# Side-chain replacements in a minibinder for a halobacterial Rad51-like protein

The target is the DNA recombination and repair protein Rad51-like C-terminal domain-containing protein from Halobacteria.

Target sequence: MDRTRLPELPTLDPGVQLLATDGQRAGEPLRALVLDHALGGGQVRWVDSRGYARTDRLARLAPDPRALDRIRIARGFTAHQHVALVRRLPDVVTDDTALVVLPAMDAPYRADDVSRGRDFLLRSLATVARVARDHAVPVLVTRTGPDGLGDPLAAAADHTVECRQTAQGPRFVTDDFETLVYPQGDGTAQTTLAFCRRVLAARAPAAGDDPARHEGSSPTEVTVDGAY

Starting binder sequence: GIKVEFGFDYGKSKEIHKLLVKILKLLIKLVGKDEDLEKLLKELKKGKVTFEMAFDKIVENEDFQRYVDEDKEIKRLYKELSEHFYVPNIND

In silico complex, binder last:
Amino acid sequence: MDRTRLPELPTLDPGVQLLATDGQRAGEPLRALVLDHALGGGQVRWVDSRGYARTDRLARLAPDPRALDRIRIARGFTAHQHVALVRRLPDVVTDDTALVVLPAMDAPYRADDVSRGRDFLLRSLATVARVARDHAVPVLVTRTGPDGLGDPLAAAADHTVECRQTAQGPRFVTDDFETLVYPQGDGTAQTTLAFCRRVLAARAPAAGDDPARHEGSSPTEVTVDGAY
Amino acid sequence: GIKVEFGFDYGKSKEIHKLLVKILKLLIKLVGKDEDLEKLLKELKKGKVTFEMAFDKIVENEDFQRYVDEDKEIKRLYKELSEHFYVPNIND
Repeated sequence: MDRTRLPELPTLDPGVQLLATDGQRAGEPLRALVLDHALGGGQVRWVDSRGYARTDRLARLAPDPRALDRIRIARGFTAHQHVALVRRLPDVVTDDTALVVLPAMDAPYRADDVSRGRDFLLRSLATVARVARDHAVPVLVTRTGPDGLGDPLAAAADHTVECRQTAQGPRFVTDDFETLVYPQGDGTAQTTLAFCRRVLAARAPAAGDDPARHEGSSPTEVTVDGAY
Repeated sequence: GIKVEFGFDYGKSKEIHKLLVKILKLLIKLVGKDEDLEKLLKELKKGKVTFEMAFDKIVENEDFQRYVDEDKEIKRLYKELSEHFYVPNIND
């Protein structure tokens, strides 16, 4: 195993993947996972709710603006729109799709004018689980909270990706992965943004730019394999 | 860049624009001084930004995301706006 790249972000297996963060803030951890998949060269299909797709934040985090070209976001505002977008996913997902994203998947179904919101959510979960299975693709979801809608969402997930904030930076944890302890850059805590930018830059495909700084340059890894 | 697709009924563009102006005005009132929101309102009223671009910035705003759950008038305007949505075609 080549150890020139520190394993800071997990590889997402096919299946419904629940990203669990401190509280409701999926923020930078979600964006990092999305951009990692886009940098790997695959397409990202994002069914949004309530503006959780922060396009300015994705652009700020991306080390290579070409990765942004692979992200397609469909905004649904009502439960009916969200259901319809989910129902279209089997038609939209292709062999080129590396990731499907549905942040706050429970949120559209909480509206007061939505009767049987739990039933709609369960049907949407069944659809995305089928997409994940049929296309062997990870489907990354988040929830707004543990309750009558969030608990079924968590129960439907095949895997959970936890992201905890630590003094050294964000730590991702899965069944088979945990972010390693970070070497001190400057000996202080990293912001989540700084960590994610550093990791994503190291994972970007080679652009022909000068990758190594001088002065004790680290070994250069080859990233042209289209890492996912 | 990122491709964003909206579910607006463009036959209702005047209604959508008017509602977005109302929502943005109310958001500015609730937030207080915010130069970015005030610039967005000015540009939307002058037609320098499309209502799709204005909508995208509004829904991404953290204060809007909070107020759409907490403020009765924002919630009402948002519900009214939602009546002008349809399902976008995402096969393209």

All structures and binding outcomes here are computed predictions rather than measurements.

## Variant 1: D56W

Is D56W bad news for predicted binding?

Prediction: No, it is neither good nor bad. Binder Asp56, in helix 3, forms a salt bridge with target Arg75, whereas tryptophan rests against target Arg75 and Phe77. The pose shifts, bringing binder Lys79 against target Asp113, and binder Val87 against target Gln81 and Leu85. The added packing may offset the lost salt bridge. The starting design remains the baseline, the best design so far, on which the next variant is built.

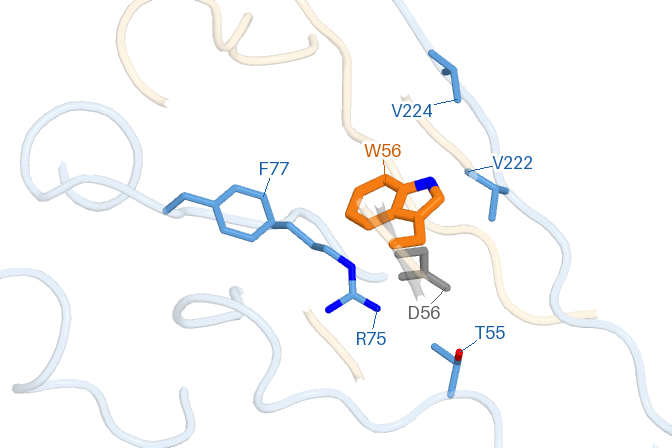
D56W near target Thr55, Arg75 and Phe77, with the old side chain gray, the new one orange and target residues blue. Throughout, dashed lines are the polar contacts of just the one model drawn; only those that persist from model to model count as bonds in the text.

## Variant 2: D69L+I90L

Does D69L+I90L favor or disfavor modelled binding?

Prediction: It disfavors binding, and the baseline stays. Binder Asp69, in helix 4, forms a salt bridge with target Arg50, while the binder's loop residue Ile90 has no consistent partner. The variant cannot be placed reliably on the target. Losing the charge pair is a plausible cause, but neither replacement is tested alone.

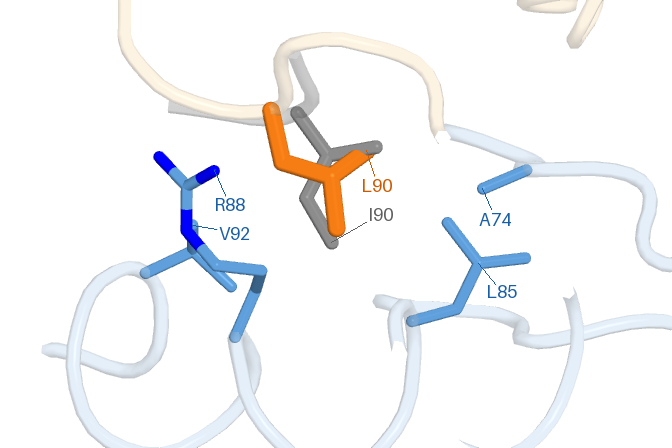
I90L with target Ala74, Leu85, Arg88 and Val92.

## Variant 3: F55N+E62L

What is the predicted binding outcome of F55N+E62L?

Prediction: A reduction, so neither replacement is kept. Binder Phe55, in helix 3, lies against target Phe77, and the binder's loop residue Glu62 pairs with target Arg54. The variant's position is uncertain. It gives up both an aromatic ring and a complementary charge, and either loss could matter.

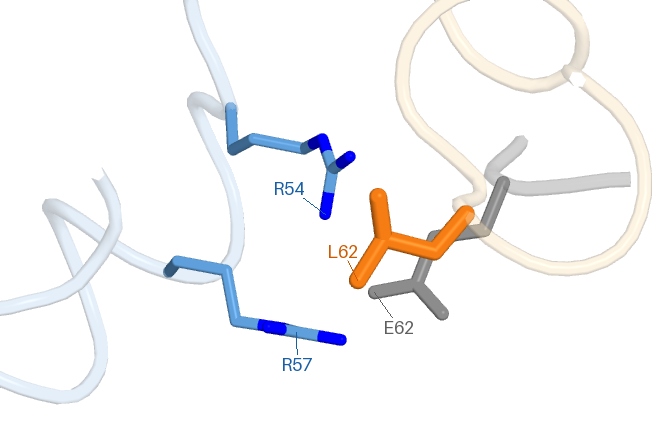
E62L laid onto the baseline pose, beside target Arg54 and Arg57.

## Variant 4: K3T+E60H

If K3T+E60H were built, would it be expected to outbind the baseline?

Prediction: Probably not; it falls short and is dropped. Binder Lys3, in strand 1, makes backbone hydrogen bonds with target Ile71 and Ile73, close to the like-charged Arg72. Binder Glu60, in helix 3, hydrogen-bonds to target Arg54 and Thr55 and forms a salt bridge with Arg75. No dependable complex emerges. Any relief of repulsion at position 3 may be outweighed by disturbing this network, though the effects are not separated.

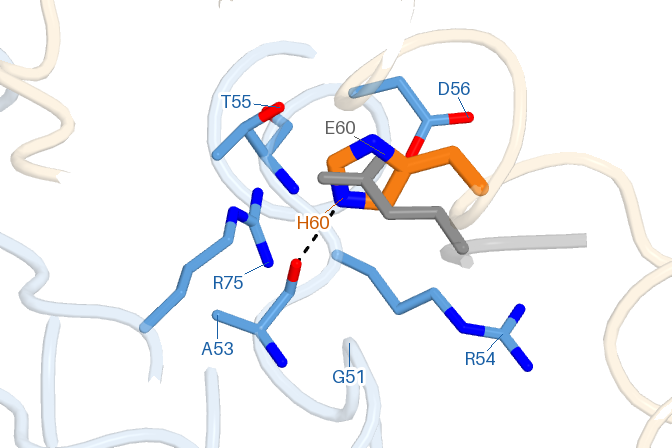
E60H among target Arg54, Thr55, Asp56 and Arg75.

## Variant 5: F55Q

Does F55Q improve the binder's computed affinity?

Prediction: No, affinity drops, and the baseline is unchanged. This time binder Phe55 is replaced alone, which is enough to leave the docking unresolved. Polar, flexible glutamine is probably a poor substitute for a ring against the hydrophobic target Phe77.

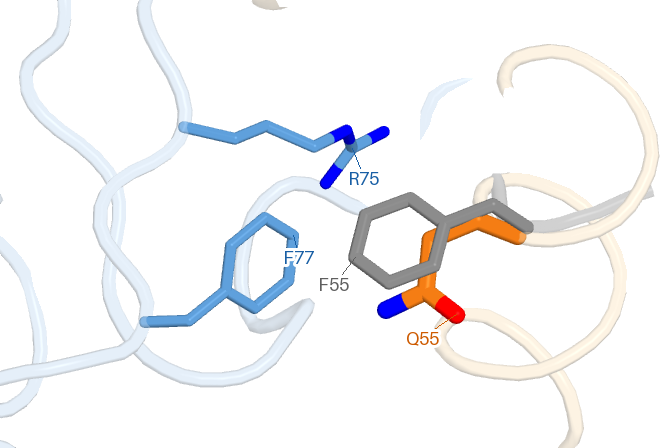
F55Q beside target Arg75 and Phe77.

## Variant 6: E5P+I90T

Is predicted binding gained or reduced with E5P+I90T?

Prediction: Reduced, so the pair is set aside. Binder Glu5, in strand 1, pairs its backbone with target Ile73 and Arg75, while binder Ile90 makes no lasting contact. The variant has no trustworthy pose. Proline lacks an amide hydrogen and fits strands poorly, making it the likelier culprit.

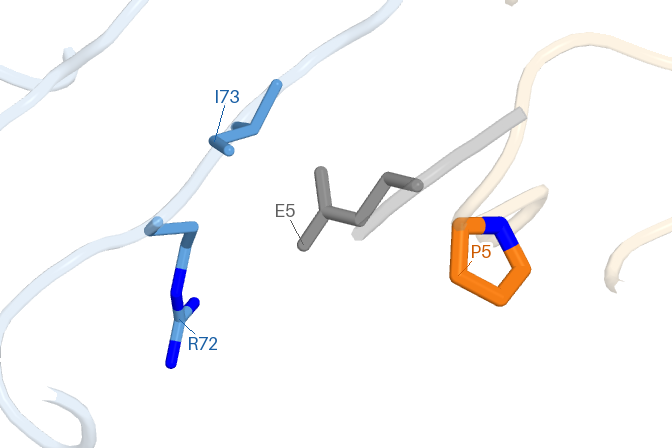
E5P superimposed on the baseline pose, with target Arg72 and Ile73.

## Variant 7: V59T

Would V59T be bad news for modelled binding?

Prediction: Yes, it is bad news, and valine stays. Binder Val59, in helix 3, nestles against target Gly51, Arg75 and Phe77. Threonine has nearly the same shape but trades a methyl for a hydroxyl. Its contacts cannot be assigned with confidence, but the result suggests a cost to enclosing a polar group here.

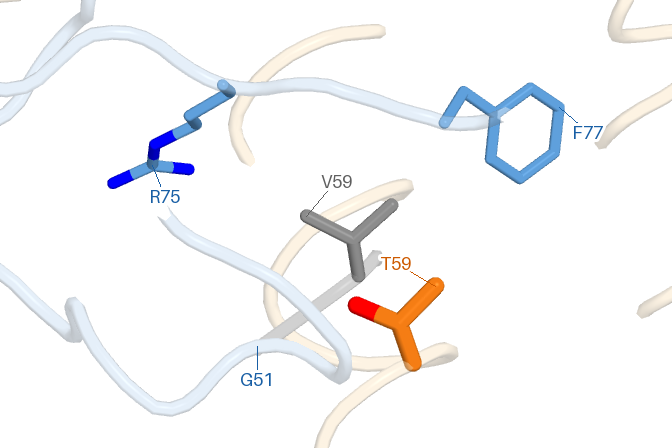
V59T with target Gly51, Arg75 and Phe77.

## Variant 8: I2Y+E60H

Is I2Y+E60H expected to favor or disfavor binding?

Prediction: It disfavors binding and is not carried forward. Binder Ile2, in strand 1, sits in a largely hydrophobic patch of target Thr55, Leu58, Leu68, Ile71 and Ile73. Tyrosine may crowd that patch, and histidine again removes the charge of binder Glu60. With two replacements and no clear bound arrangement, the blame cannot be divided.

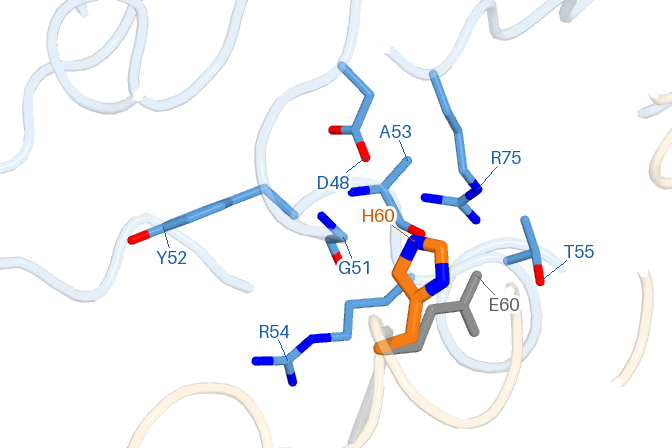
E60H laid onto the baseline pose, near target Arg54, Thr55 and Arg75.

## Variant 9: V4Y

What does V4Y do to computed binding?

Prediction: It reduces binding, so the baseline stands. Binder Val4 touches target Arg75 and lies between two strand residues that pair with the target's backbone. The tyrosine variant finds no convincing placement. Its large ring may be hard to accommodate while the strands remain paired.

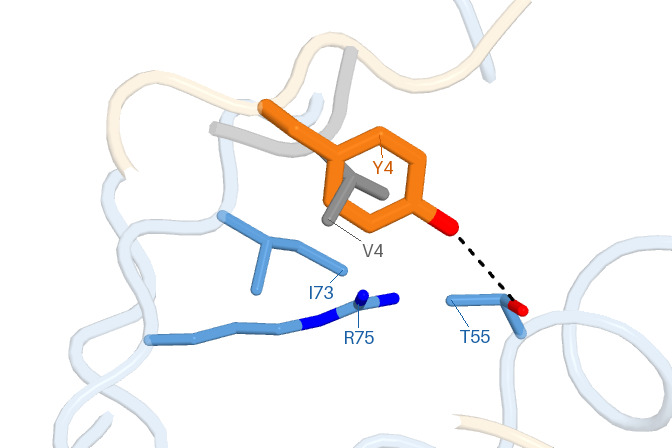
V4Y near target Thr55, Ile73 and Arg75.

## Variant 10: I2E

Would a binder carrying I2E be predicted to beat the baseline?

Prediction: Probably not; it falls short, and binder Ile2 is retained. The replacement puts a carboxylate where isoleucine meets target Leu58, Leu68, Ile71 and Ile73, and the pose becomes uncertain. These nonpolar side chains presumably offer a charge little compensation for leaving water.

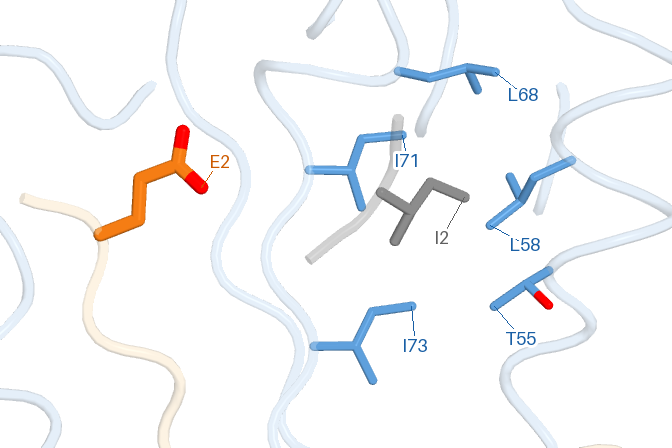
I2E superimposed on the baseline pose, among target Thr55, Leu58, Leu68, Ile71 and Ile73.

## Variant 11: V4D

Can V4D improve predicted affinity for the target?

Prediction: No, affinity drops, and valine is kept. Aspartate might seem a natural partner for target Arg75, which binder Val4 touches, but no reliable complex appears. Together with V4Y, this suggests that compact nonpolar packing and valine's preference for strands matter more here than an opposite charge.

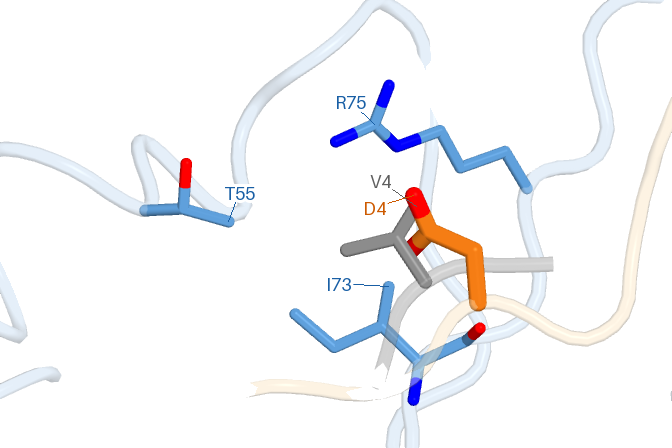
V4D near target Thr55, Ile73 and Arg75.

## Variant 12: E5P+D92G

With E5P+D92G, is modelled binding gained or reduced?

Prediction: Reduced, leaving the baseline as it is. The binder's terminal Asp92 has no regular contact with the target, and the variant's docking is unclear. Both variants containing Pro5 lose ground, which points to disrupted backbone pairing with target Ile73 and Arg75, although E5P is never tested alone.

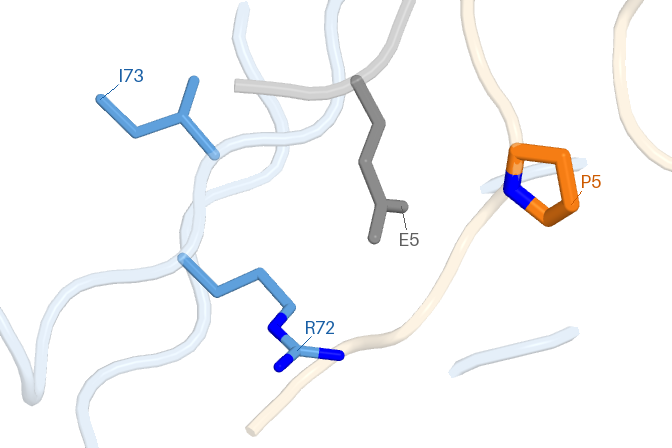
E5P laid onto the baseline pose, beside target Arg72 and Ile73.

## Variant 13: E60Y

Is E60Y bad news for computed binding?

Prediction: Yes, it is bad news, so binder Glu60 stays. Tyrosine cannot reproduce the salt bridge with target Arg75 and may disturb the hydrogen bonds to target Thr55, though its placement is unresolved. Glutamate appears to suit this site despite the nearby negative charge of target Asp56.

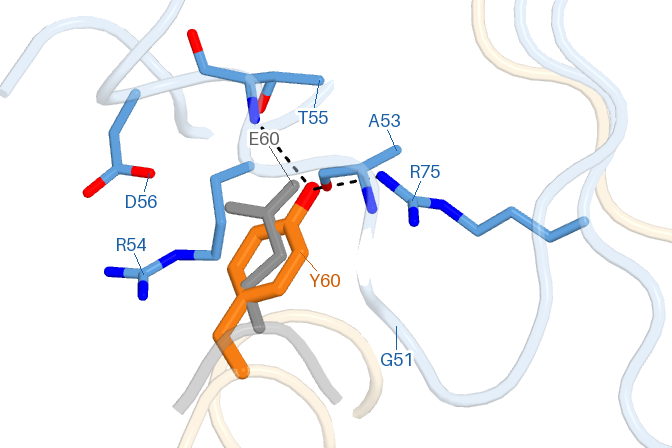
E60Y among target Arg54, Thr55, Asp56 and Arg75.

## Variant 14: F85I

Does F85I favor or disfavor predicted binding?

Prediction: It favors binding by a large margin and becomes the baseline. The binder's loop residue Phe85 leans on target Phe77 and Gln81. Isoleucine keeps the Phe77 contact and makes a backbone hydrogen bond to Gln81.

The pose also shifts: binder Phe6 reaches target Phe77, binder Gln65 hydrogen-bonds to target Arg50, and binder Tyr78 settles against that same arginine. The smaller side chain may let the whole binder seat better, spreading the benefit beyond the replaced residue.

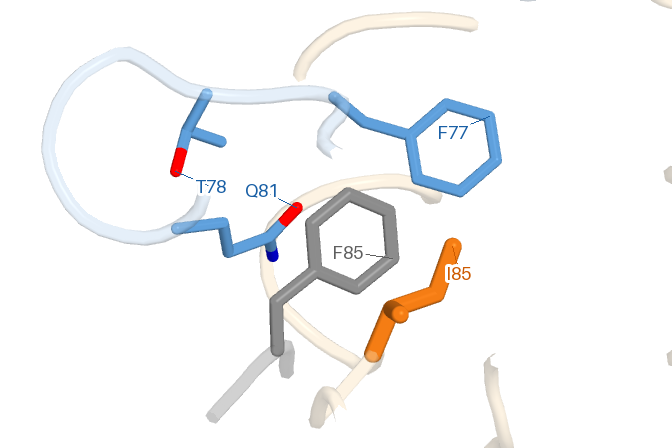
F85I with target Phe77, Thr78 and Gln81.

## Variant 15: E5Y+S82A

What is the modelled binding outcome of E5Y+S82A?

Prediction: An improvement, and both replacements join the baseline. Binder Tyr5 preserves the backbone pairing with target Ile73 and Arg75 and adds packing against target Arg72 and Ala74. In helix 5, binder Ala82 makes the same backbone hydrogen bond to target Gln81 as serine does. A like-charge encounter between binder Glu83 and target Asp113 also disappears. The ring's added packing is an appealing explanation, but neither replacement can be credited alone.

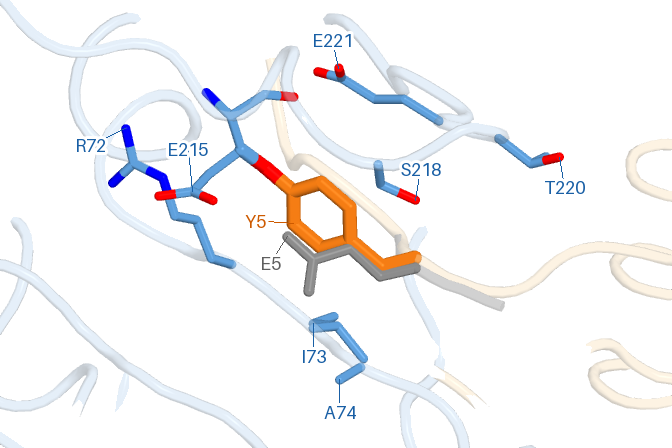
E5Y near target Arg72, Ile73, Ala74 and Glu221.

## Variant 16: V4N+D69L

Assuming V4N+D69L were built, would it be expected to bind better than the baseline?

Prediction: Probably not; it falls far short and is discarded. In the baseline, binder Val4 contacts target Arg75 and Val222, and binder Asp69 pairs with target Arg50. The variant makes the nonpolar site polar and the charged site nonpolar, and no well-defined complex results. Both changes may contribute.

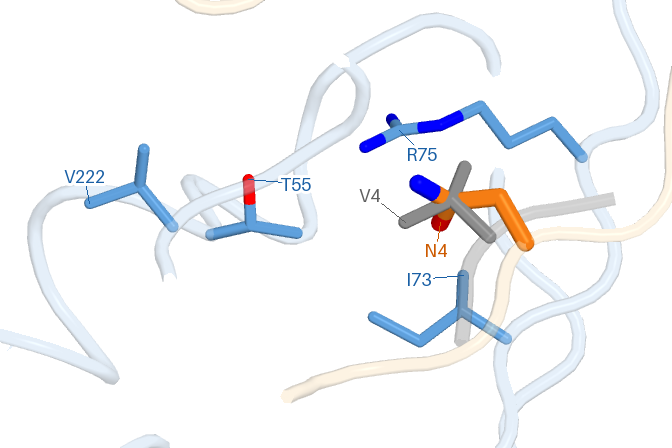
V4N with target Thr55, Ile73, Arg75 and Val222.

## Variant 17: Q65Y

Does Q65Y improve modelled affinity?

Prediction: Yes, affinity improves, and this becomes the baseline. Binder Gln65, in helix 4, hydrogen-bonds to target Arg50. Tyrosine packs against that arginine, with a backbone hydrogen bond also linking the two. An aromatic ring offers arginine a broad surface, which may explain the gain.

Elsewhere, binder Pro88 meets target Tyr228, and binder Val59 trades target Gly51 and Phe77 for renewed contact with Arg75. Binder Glu60 loses its packing against target Arg75 but keeps the salt bridge.

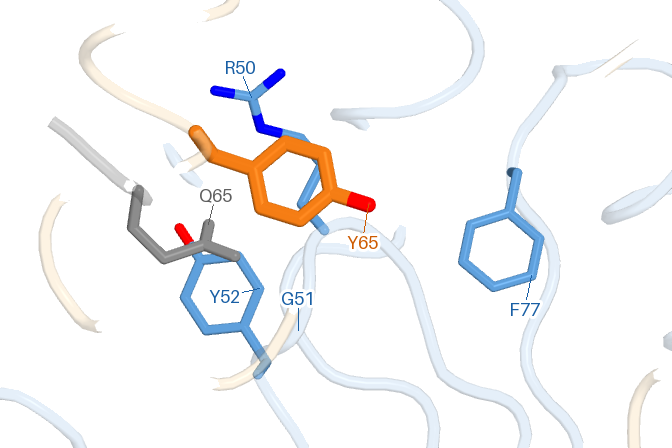
Q65Y beside target Arg50, Gly51, Tyr52 and Phe77.

## Variant 18: I2W+M53I

Is computed binding gained or reduced with I2W+M53I?

Prediction: Greatly reduced, so the baseline holds. Binder Trp2 still touches target Thr55, Leu58 and Leu68, but loses isoleucine's contacts with target Ile71 and Ile73 and its backbone pairing with Glu221. Binder Lys3 also loses its backbone bond to target Ile71. New packing by binder Lys3, Val4 and Glu60, against target Arg72, Ile73 and Arg75 respectively, does not compensate.

The bulky ring may pry up the start of the strand. Binder position 53, in helix 3, has no persistent target contact before or after, though an indirect effect remains possible.

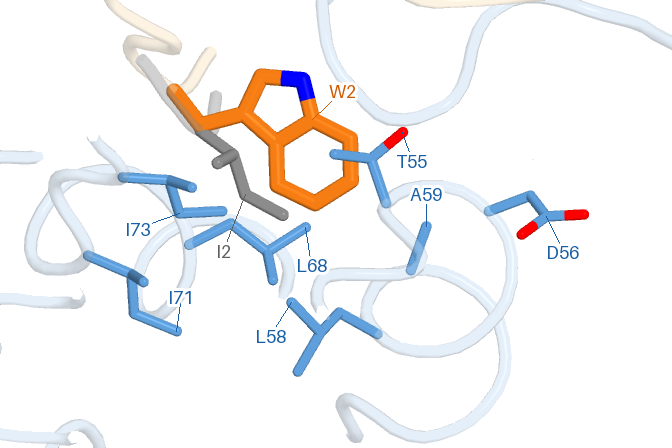
I2W among target Thr55, Leu58, Leu68, Ile71 and Ile73.

## The design carried forward

The best design overall carries E5Y+Q65Y+S82A+F85I. It is predicted to bind far better than the start, with a confidently modelled interface.

Final binder sequence: GIKVYFGFDYGKSKEIHKLLVKILKLLIKLVGKDEDLEKLLKELKKGKVTFEMAFDKIVENEDFYRYVDEDKEIKRLYKELAEHIYVPNIND

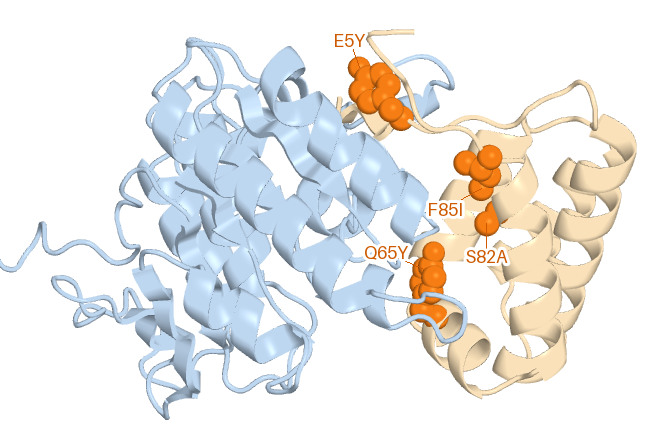
The whole final complex, with the target pale blue, the binder pale orange and side chains that differ from the start as orange spheres.

## What this target wants from a binder

The predictions favor a binder strand whose backbone pairs with target Ile71, Ile73 and Arg75. Along it, they prefer isoleucine at position 2 for the hydrophobic patch and compact valine at position 4. Tyrosine at position 5 is favored in combination with binder Ala82.

Around target Phe77 and Arg75, they favor nonpolar packing from binder Phe55, Val59 and Ile85, with isoleucine much preferred to phenylalanine at 85. The target's arginines take acidic or aromatic partners: binder Glu60 for target Arg75, and binder Tyr65 for target Arg50. The salt bridges of binder Glu62 and Asp69 also look worth keeping, although that evidence comes from paired replacements. Binder position 56 accepts either aspartate or tryptophan.

The predictions argue against proline in the pairing strand, large rings or negative charges at binder positions 2 and 4, polar side chains at 55 and 59, and aromatic substitutes for Glu60.